# Side-chain changes in a minibinder against an RpiR family helix-turn-helix domain

The target is a Bacillus protein annotated as a helix-turn-helix domain of the RpiR family.

Target sequence: MKSLYRILELEKDEISSSEKLILLTIAIYSDNKFIPFSITELENYSNLSRATVTRLVKQLEEKGFIEVQRNGTATNSYKVTL

Starting binder, 69 residues: SEEEREREAEEEKQLIKAFLRVLKKGAKRLKRMGRTGDKEAQRSYRRNIKIGREVYREYRRYWREIKAQ

The site is mostly helical. It offers nonpolar and aromatic surface at target L4, Y5, L8, L21, L24, I28, Y29 and Y45, with charges at K12, K20 and E41. The binder meets it with two helices.

All structures and binding outcomes here are computed, not measured. Each round makes one change to the reference, the best design so far.

## Round 1: I51->F

Introduced into the binder, I51->F leaves predicted affinity about the same. In helix 2, I51 rests against target M1 and L4. The variant cannot be placed reliably, so the ring's contacts are unknown. The starting design remains the reference.

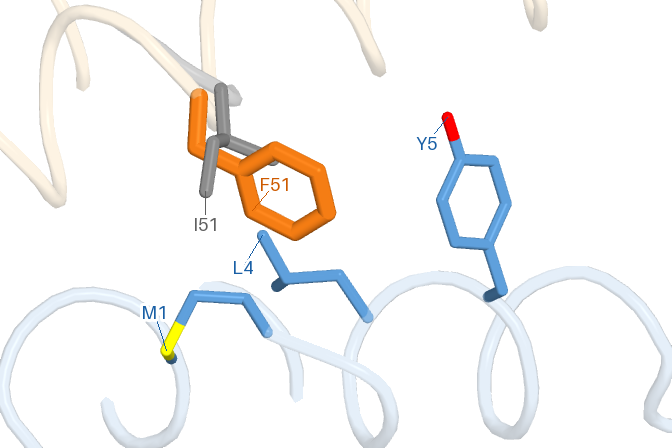
I51->F near target M1, L4 and Y5, with the old side chain gray, the new one orange and target residues blue. In every panel, a dashed line is a polar contact in that particular model; the text counts only contacts that most of the models share.

## Round 2: E11->F

E11->F destabilizes the modelled complex and is dropped. In helix 1, E11 forms a salt bridge with target K12, which phenylalanine cannot do. A bulky ring may also suit this polar edge poorly, although the variant's geometry is uncertain.

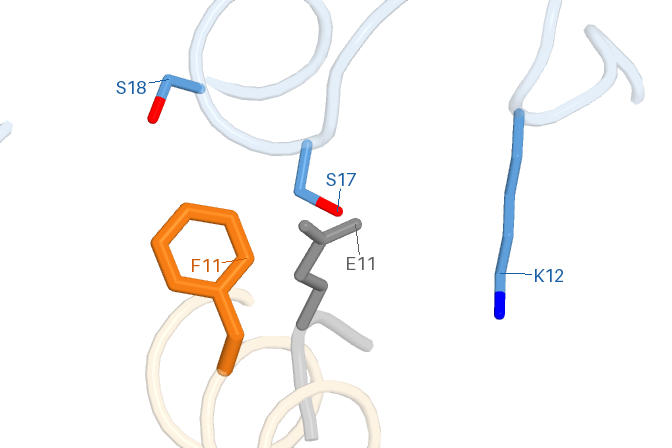
E11->F beside target K12, S17 and S18.

## Round 3: V22->R

Against the reference, V22->R is predicted to bind worse and is set aside. V22, in helix 1, nestles against target T25 and Y45. No dependable structure emerges for arginine, but a long, charged side chain plausibly fits badly where a compact, nonpolar one sits.

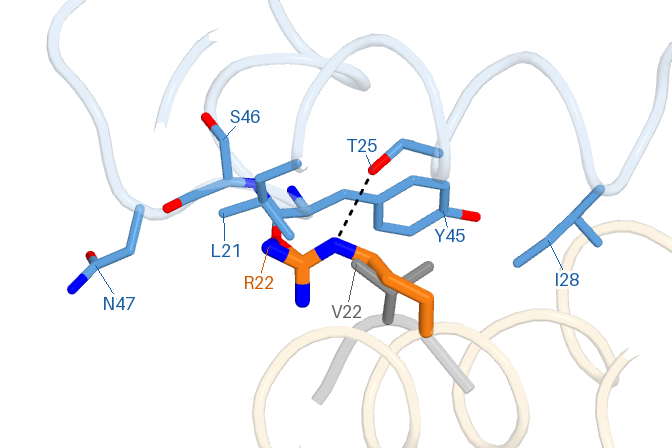
V22->R among target L21, T25, I28 and Y45.

## Round 4: G26->F

G26->F is predicted to strengthen binding greatly. The helix 1 glycine only grazes target Y29, whereas phenylalanine lies against target T25, I28, Y29 and Y45, probably filling a gap and burying nonpolar surface.

Elsewhere, binder L15 gains contact with target S17, while binder E11 loses its salt bridge to target K12 and binder Y45 its hydrogen bond to target Y29. This variant becomes the reference.

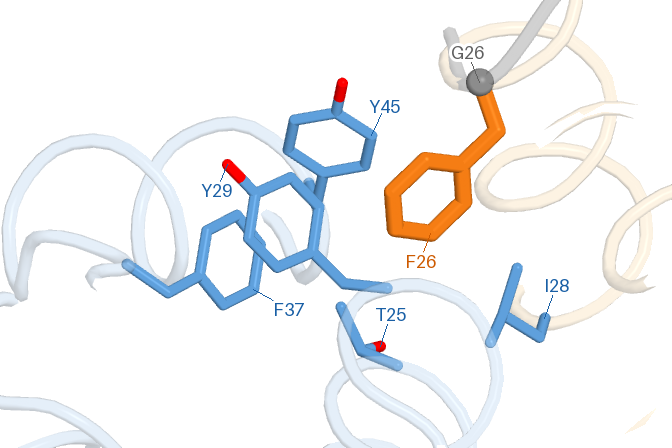
G26->F with target T25, I28, Y29, F37 and Y45.

## Round 5: E65->R

The E65->R variant is expected to bind about as readily as the reference. Neither side chain at this helix 2 position keeps a lasting contact with the target, which may be why reversing the charge matters little. E65 stays.

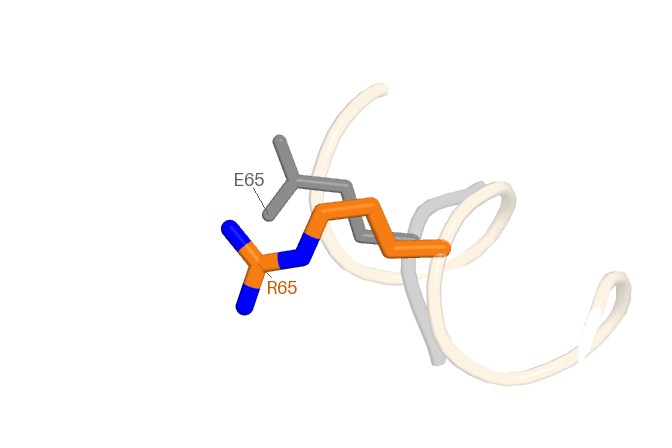
E65->R, with no target residue near enough to draw.

## Round 6: F26->L

In the model, F26->L severely impairs recognition of the target, so F26 stays. Its ring spans target T25, I28, Y29 and Y45, while the leucine variant has no trustworthy placement. Hydrophobicity alone seems insufficient: leucine lacks the ring's reach and flat face.

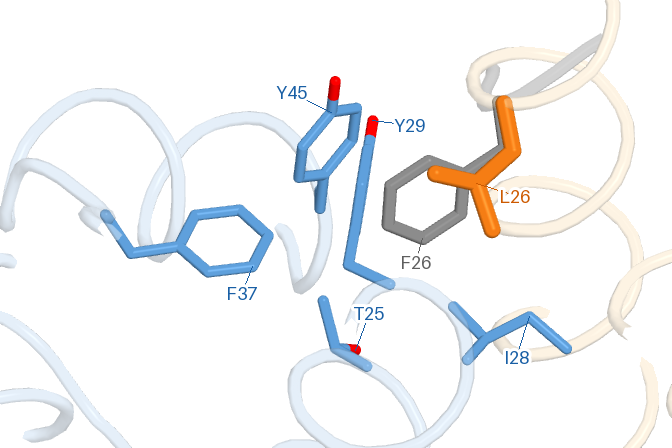
F26->L facing target T25, I28, Y29, F37 and Y45.

## Round 7: F26->Y

F26->Y gives a much lower predicted affinity and is discarded. Tyrosine keeps the ring that meets target T25, I28, Y29 and Y45 but adds a hydroxyl. That group may be crowded or buried without a partner, though the structure is too uncertain to tell.

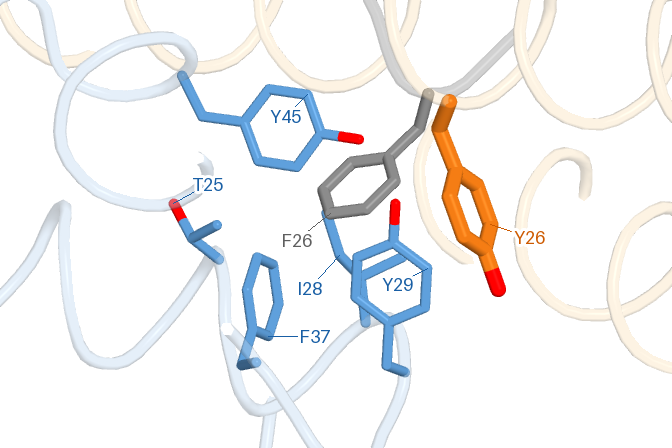
F26->Y amid target T25, I28, Y29, F37 and Y45.

## Round 8: R29->Y

R29->Y strongly destabilizes the computed complex, so R29 is retained. This helix 1 arginine lies against target Y29, hydrogen bonds to it and forms a salt bridge with target E41. The variant's contacts are unresolved, but losing the charge pair is a likely cost.

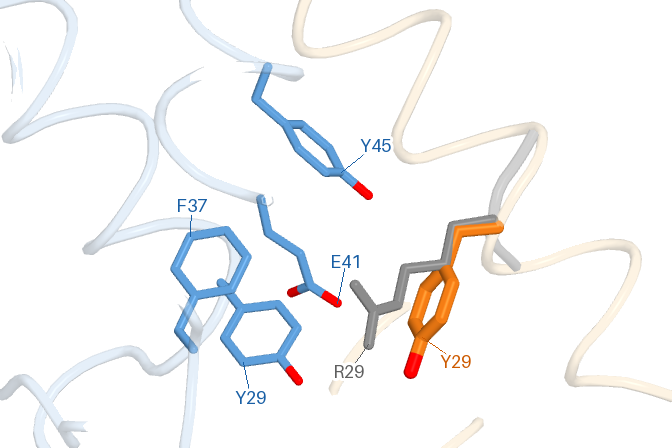
R29->Y laid onto the earlier design's pose, with target Y29, F37, E41 and Y45.

## Round 9: E11->Q

Compared with the reference, E11->Q is roughly equivalent in predicted binding and is not adopted. Glutamate and glutamine both merely brush target S17. The salt bridge from this position to target K12 is already absent in the reference, so the charge probably contributes little.

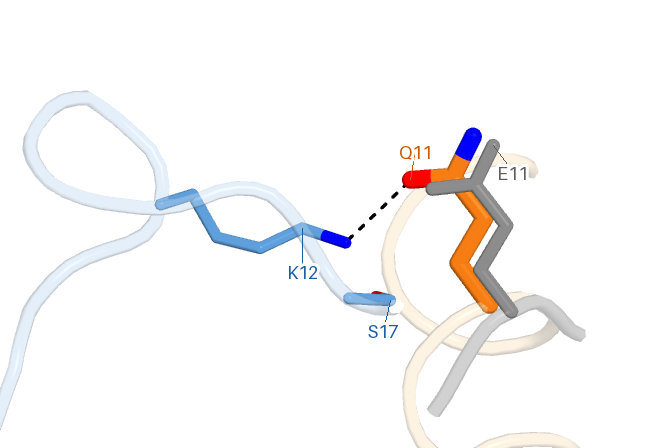
E11->Q near target K12 and S17.

## Round 10: K25->Y

K25->Y is predicted to weaken binding sharply and is dropped. K25, in helix 1, hydrogen bonds to the backbone of target N44 and leans on target Y45. The variant has no reliable placement; a rigid ring presumably cannot copy lysine's flexible stem and terminal amine.

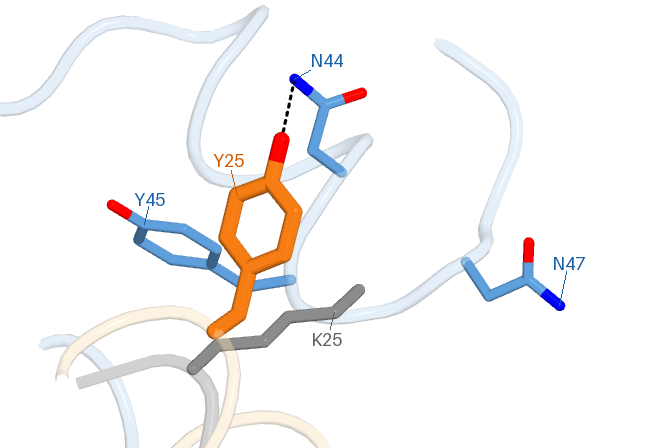
K25->Y beside target N44, Y45 and N47.

## Round 11: E11->A

The E11->A variant is expected to associate about as well as the reference, which stands. Like glutamate, alanine only skims target S17, and binder E8 picks up a salt bridge with target K12. In this background, the E11 side chain looks dispensable.

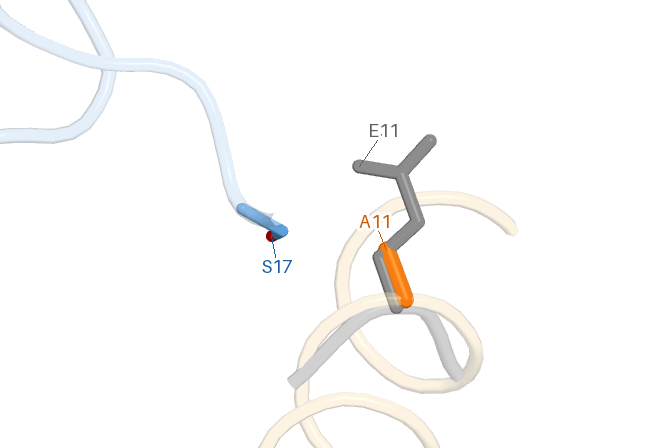
E11->A next to target S17.

## Round 12: E8->Y

Per the model, E8->Y probably leaves recognition intact. In helix 1, E8 scarcely reaches target K12, whereas tyrosine settles against it. Binder V55 meanwhile loses contact with target L8, so gain and loss may cancel. The change is not kept.

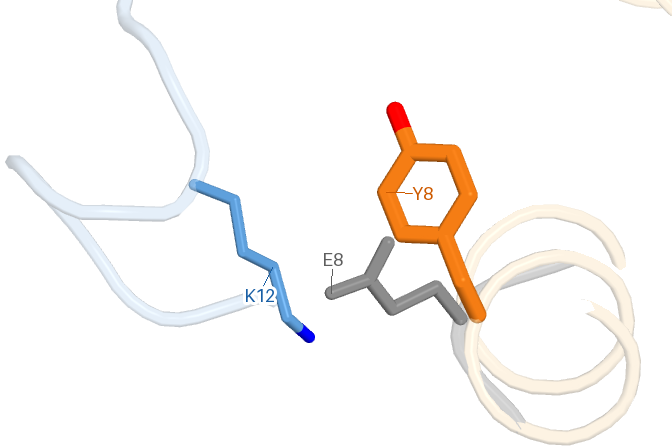
E8->Y alongside target K12.

## Round 13: F19->I

F19->I badly compromises predicted affinity, so F19 remains. This helix 1 ring covers target L24 and I28. The variant cannot be positioned with confidence, but the shorter, branched isoleucine would probably leave part of that nonpolar patch unfilled.

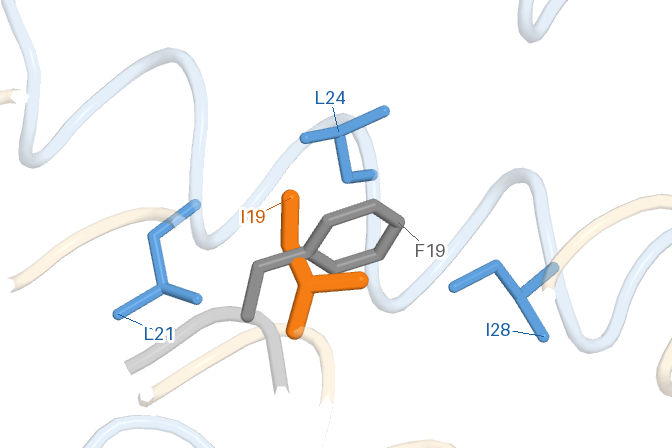
F19->I with target L21, L24 and I28.

## Round 14: I51->M

I51->M leaves the modelled complex about as stable as before and is not carried forward. Methionine keeps isoleucine's contact with target L4 but not M1, and binder E11 regains its salt bridge with target K12. A flexible nonpolar chain appears to be an adequate substitute.

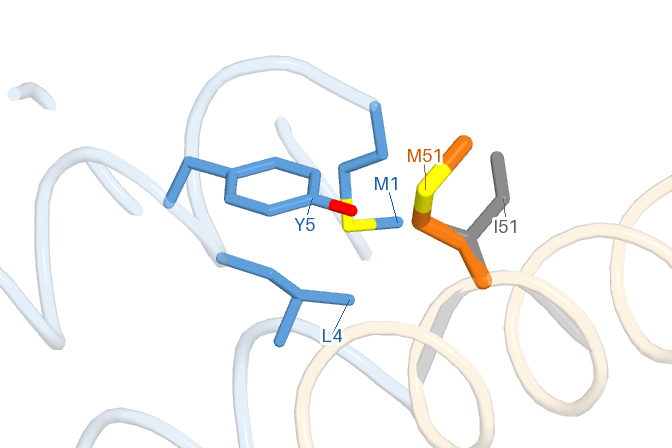
I51->M near target M1, L4 and Y5.

## Round 15: E12->L

Against the reference, E12->L is predicted to bind far better, and the variant takes its place. In helix 1, E12 forms a salt bridge with target K12, yet leucine makes no persistent target contact. Binder E58 gains contact with target L8, and binder L15 loses target S17.

These contacts do not explain so large a gain. Leucine might stabilize the helix or ease repulsion in this glutamate-rich stretch.

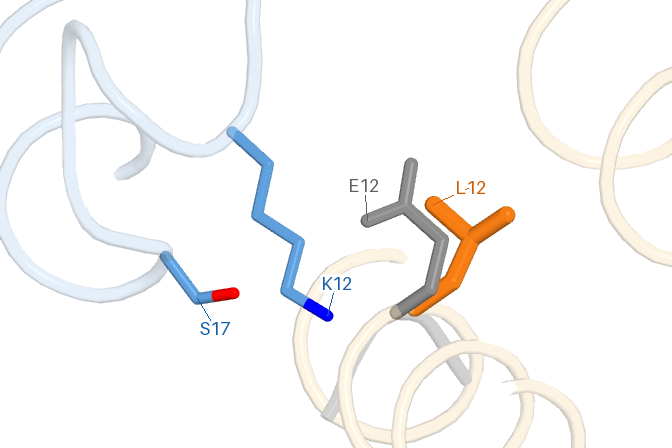
E12->L with target K12 and S17.

## Round 16: Y59->L

Y59->L is predicted to weaken binding and is set aside. In helix 2, Y59 bridges target L8 and K20, while leucine reaches only L8. Binder L23 also loses contact with target I28. The smaller side chain seems unable to span the same surface.

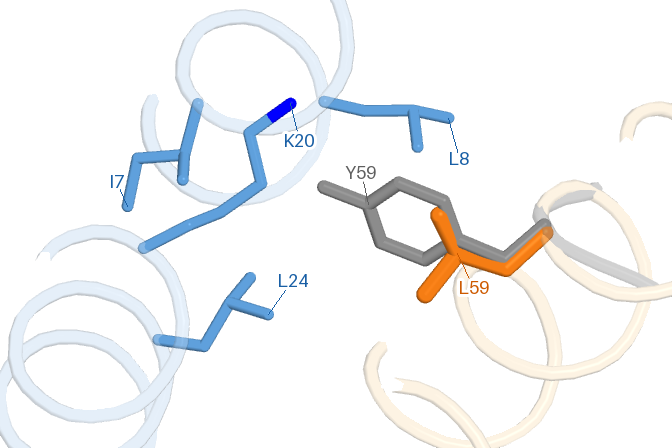
Y59->L among target I7, L8, K20 and L24.

## Round 17: I51->Y

The I51->Y variant is expected to bind less readily than the reference, so I51 stays. Isoleucine here touches target M1, L4 and Y5. Tyrosine keeps only target M1, which binder N48 now also meets. Since phenylalanine is tolerated in the starting design, the hydroxyl or the changed background may matter more than ring size.

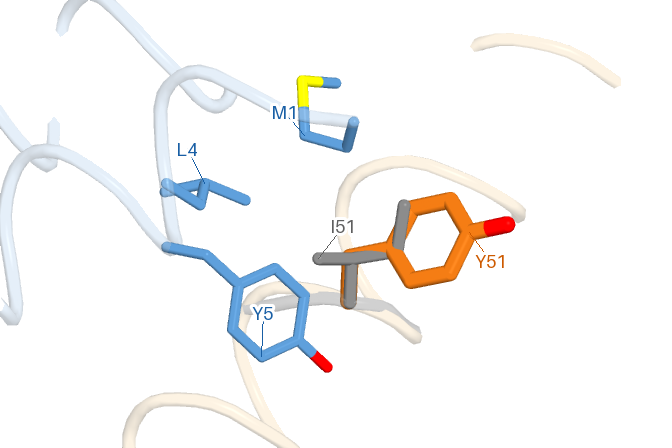
I51->Y beside target M1, L4 and Y5.

## Round 18: Y62->R

Per the model, Y62->R probably enhances recognition, and it is kept. In helix 2, Y62 has no stable target contact, whereas arginine hydrogen bonds to the backbone of target L8. Its length and donor-rich tip likely let it reach a carbonyl that tyrosine misses.

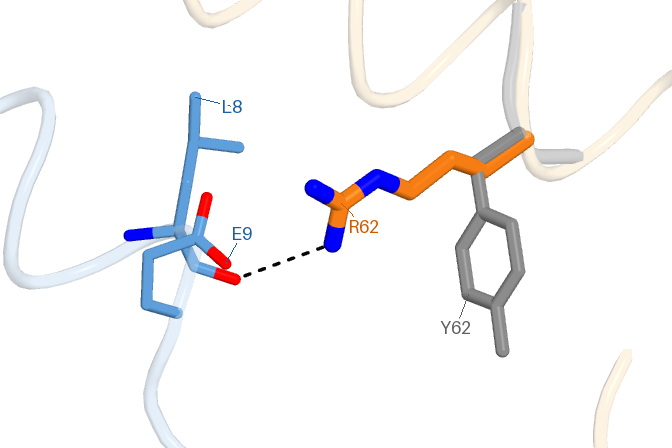
Y62->R near target L8 and E9.

## The design with G26->F/E12->L/Y62->R

The best design overall carries G26->F/E12->L/Y62->R. It is predicted to bind far better than the start, and its interface is modelled with confidence.

Final sequence: SEEEREREAEELKQLIKAFLRVLKKFAKRLKRMGRTGDKEAQRSYRRNIKIGREVYREYRRRWREIKAQ

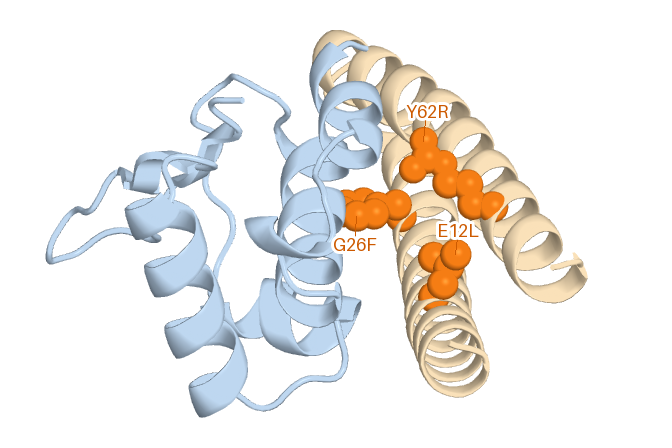
The whole final complex, with the target pale blue, the binder pale orange and side chains that differ from the start as orange spheres.

## What this target wants from a binder

The predictions favor a closely fitted nonpolar center on helix 1: F19 over target L24 and I28, compact V22 against target T25 and Y45, and F26 among target T25, I28, Y29 and Y45. Beside it, they favor long, positive side chains, with binder K25 reaching the target N44 backbone and binder R29 pairing with target E41.

On helix 2, they favor a nonpolar residue at 51, Y59 across target L8 and K20, and R62 at the target L8 backbone. Leucine is preferred to glutamate at binder position 12 for reasons that remain unclear, while positions 8 and 65 tolerate the changes tried.

In the binder, the predictions argue against glycine, leucine or tyrosine at 26, isoleucine at 19, leucine at 59, arginine at 22, phenylalanine at 11, and tyrosine at 25, 29 or 51.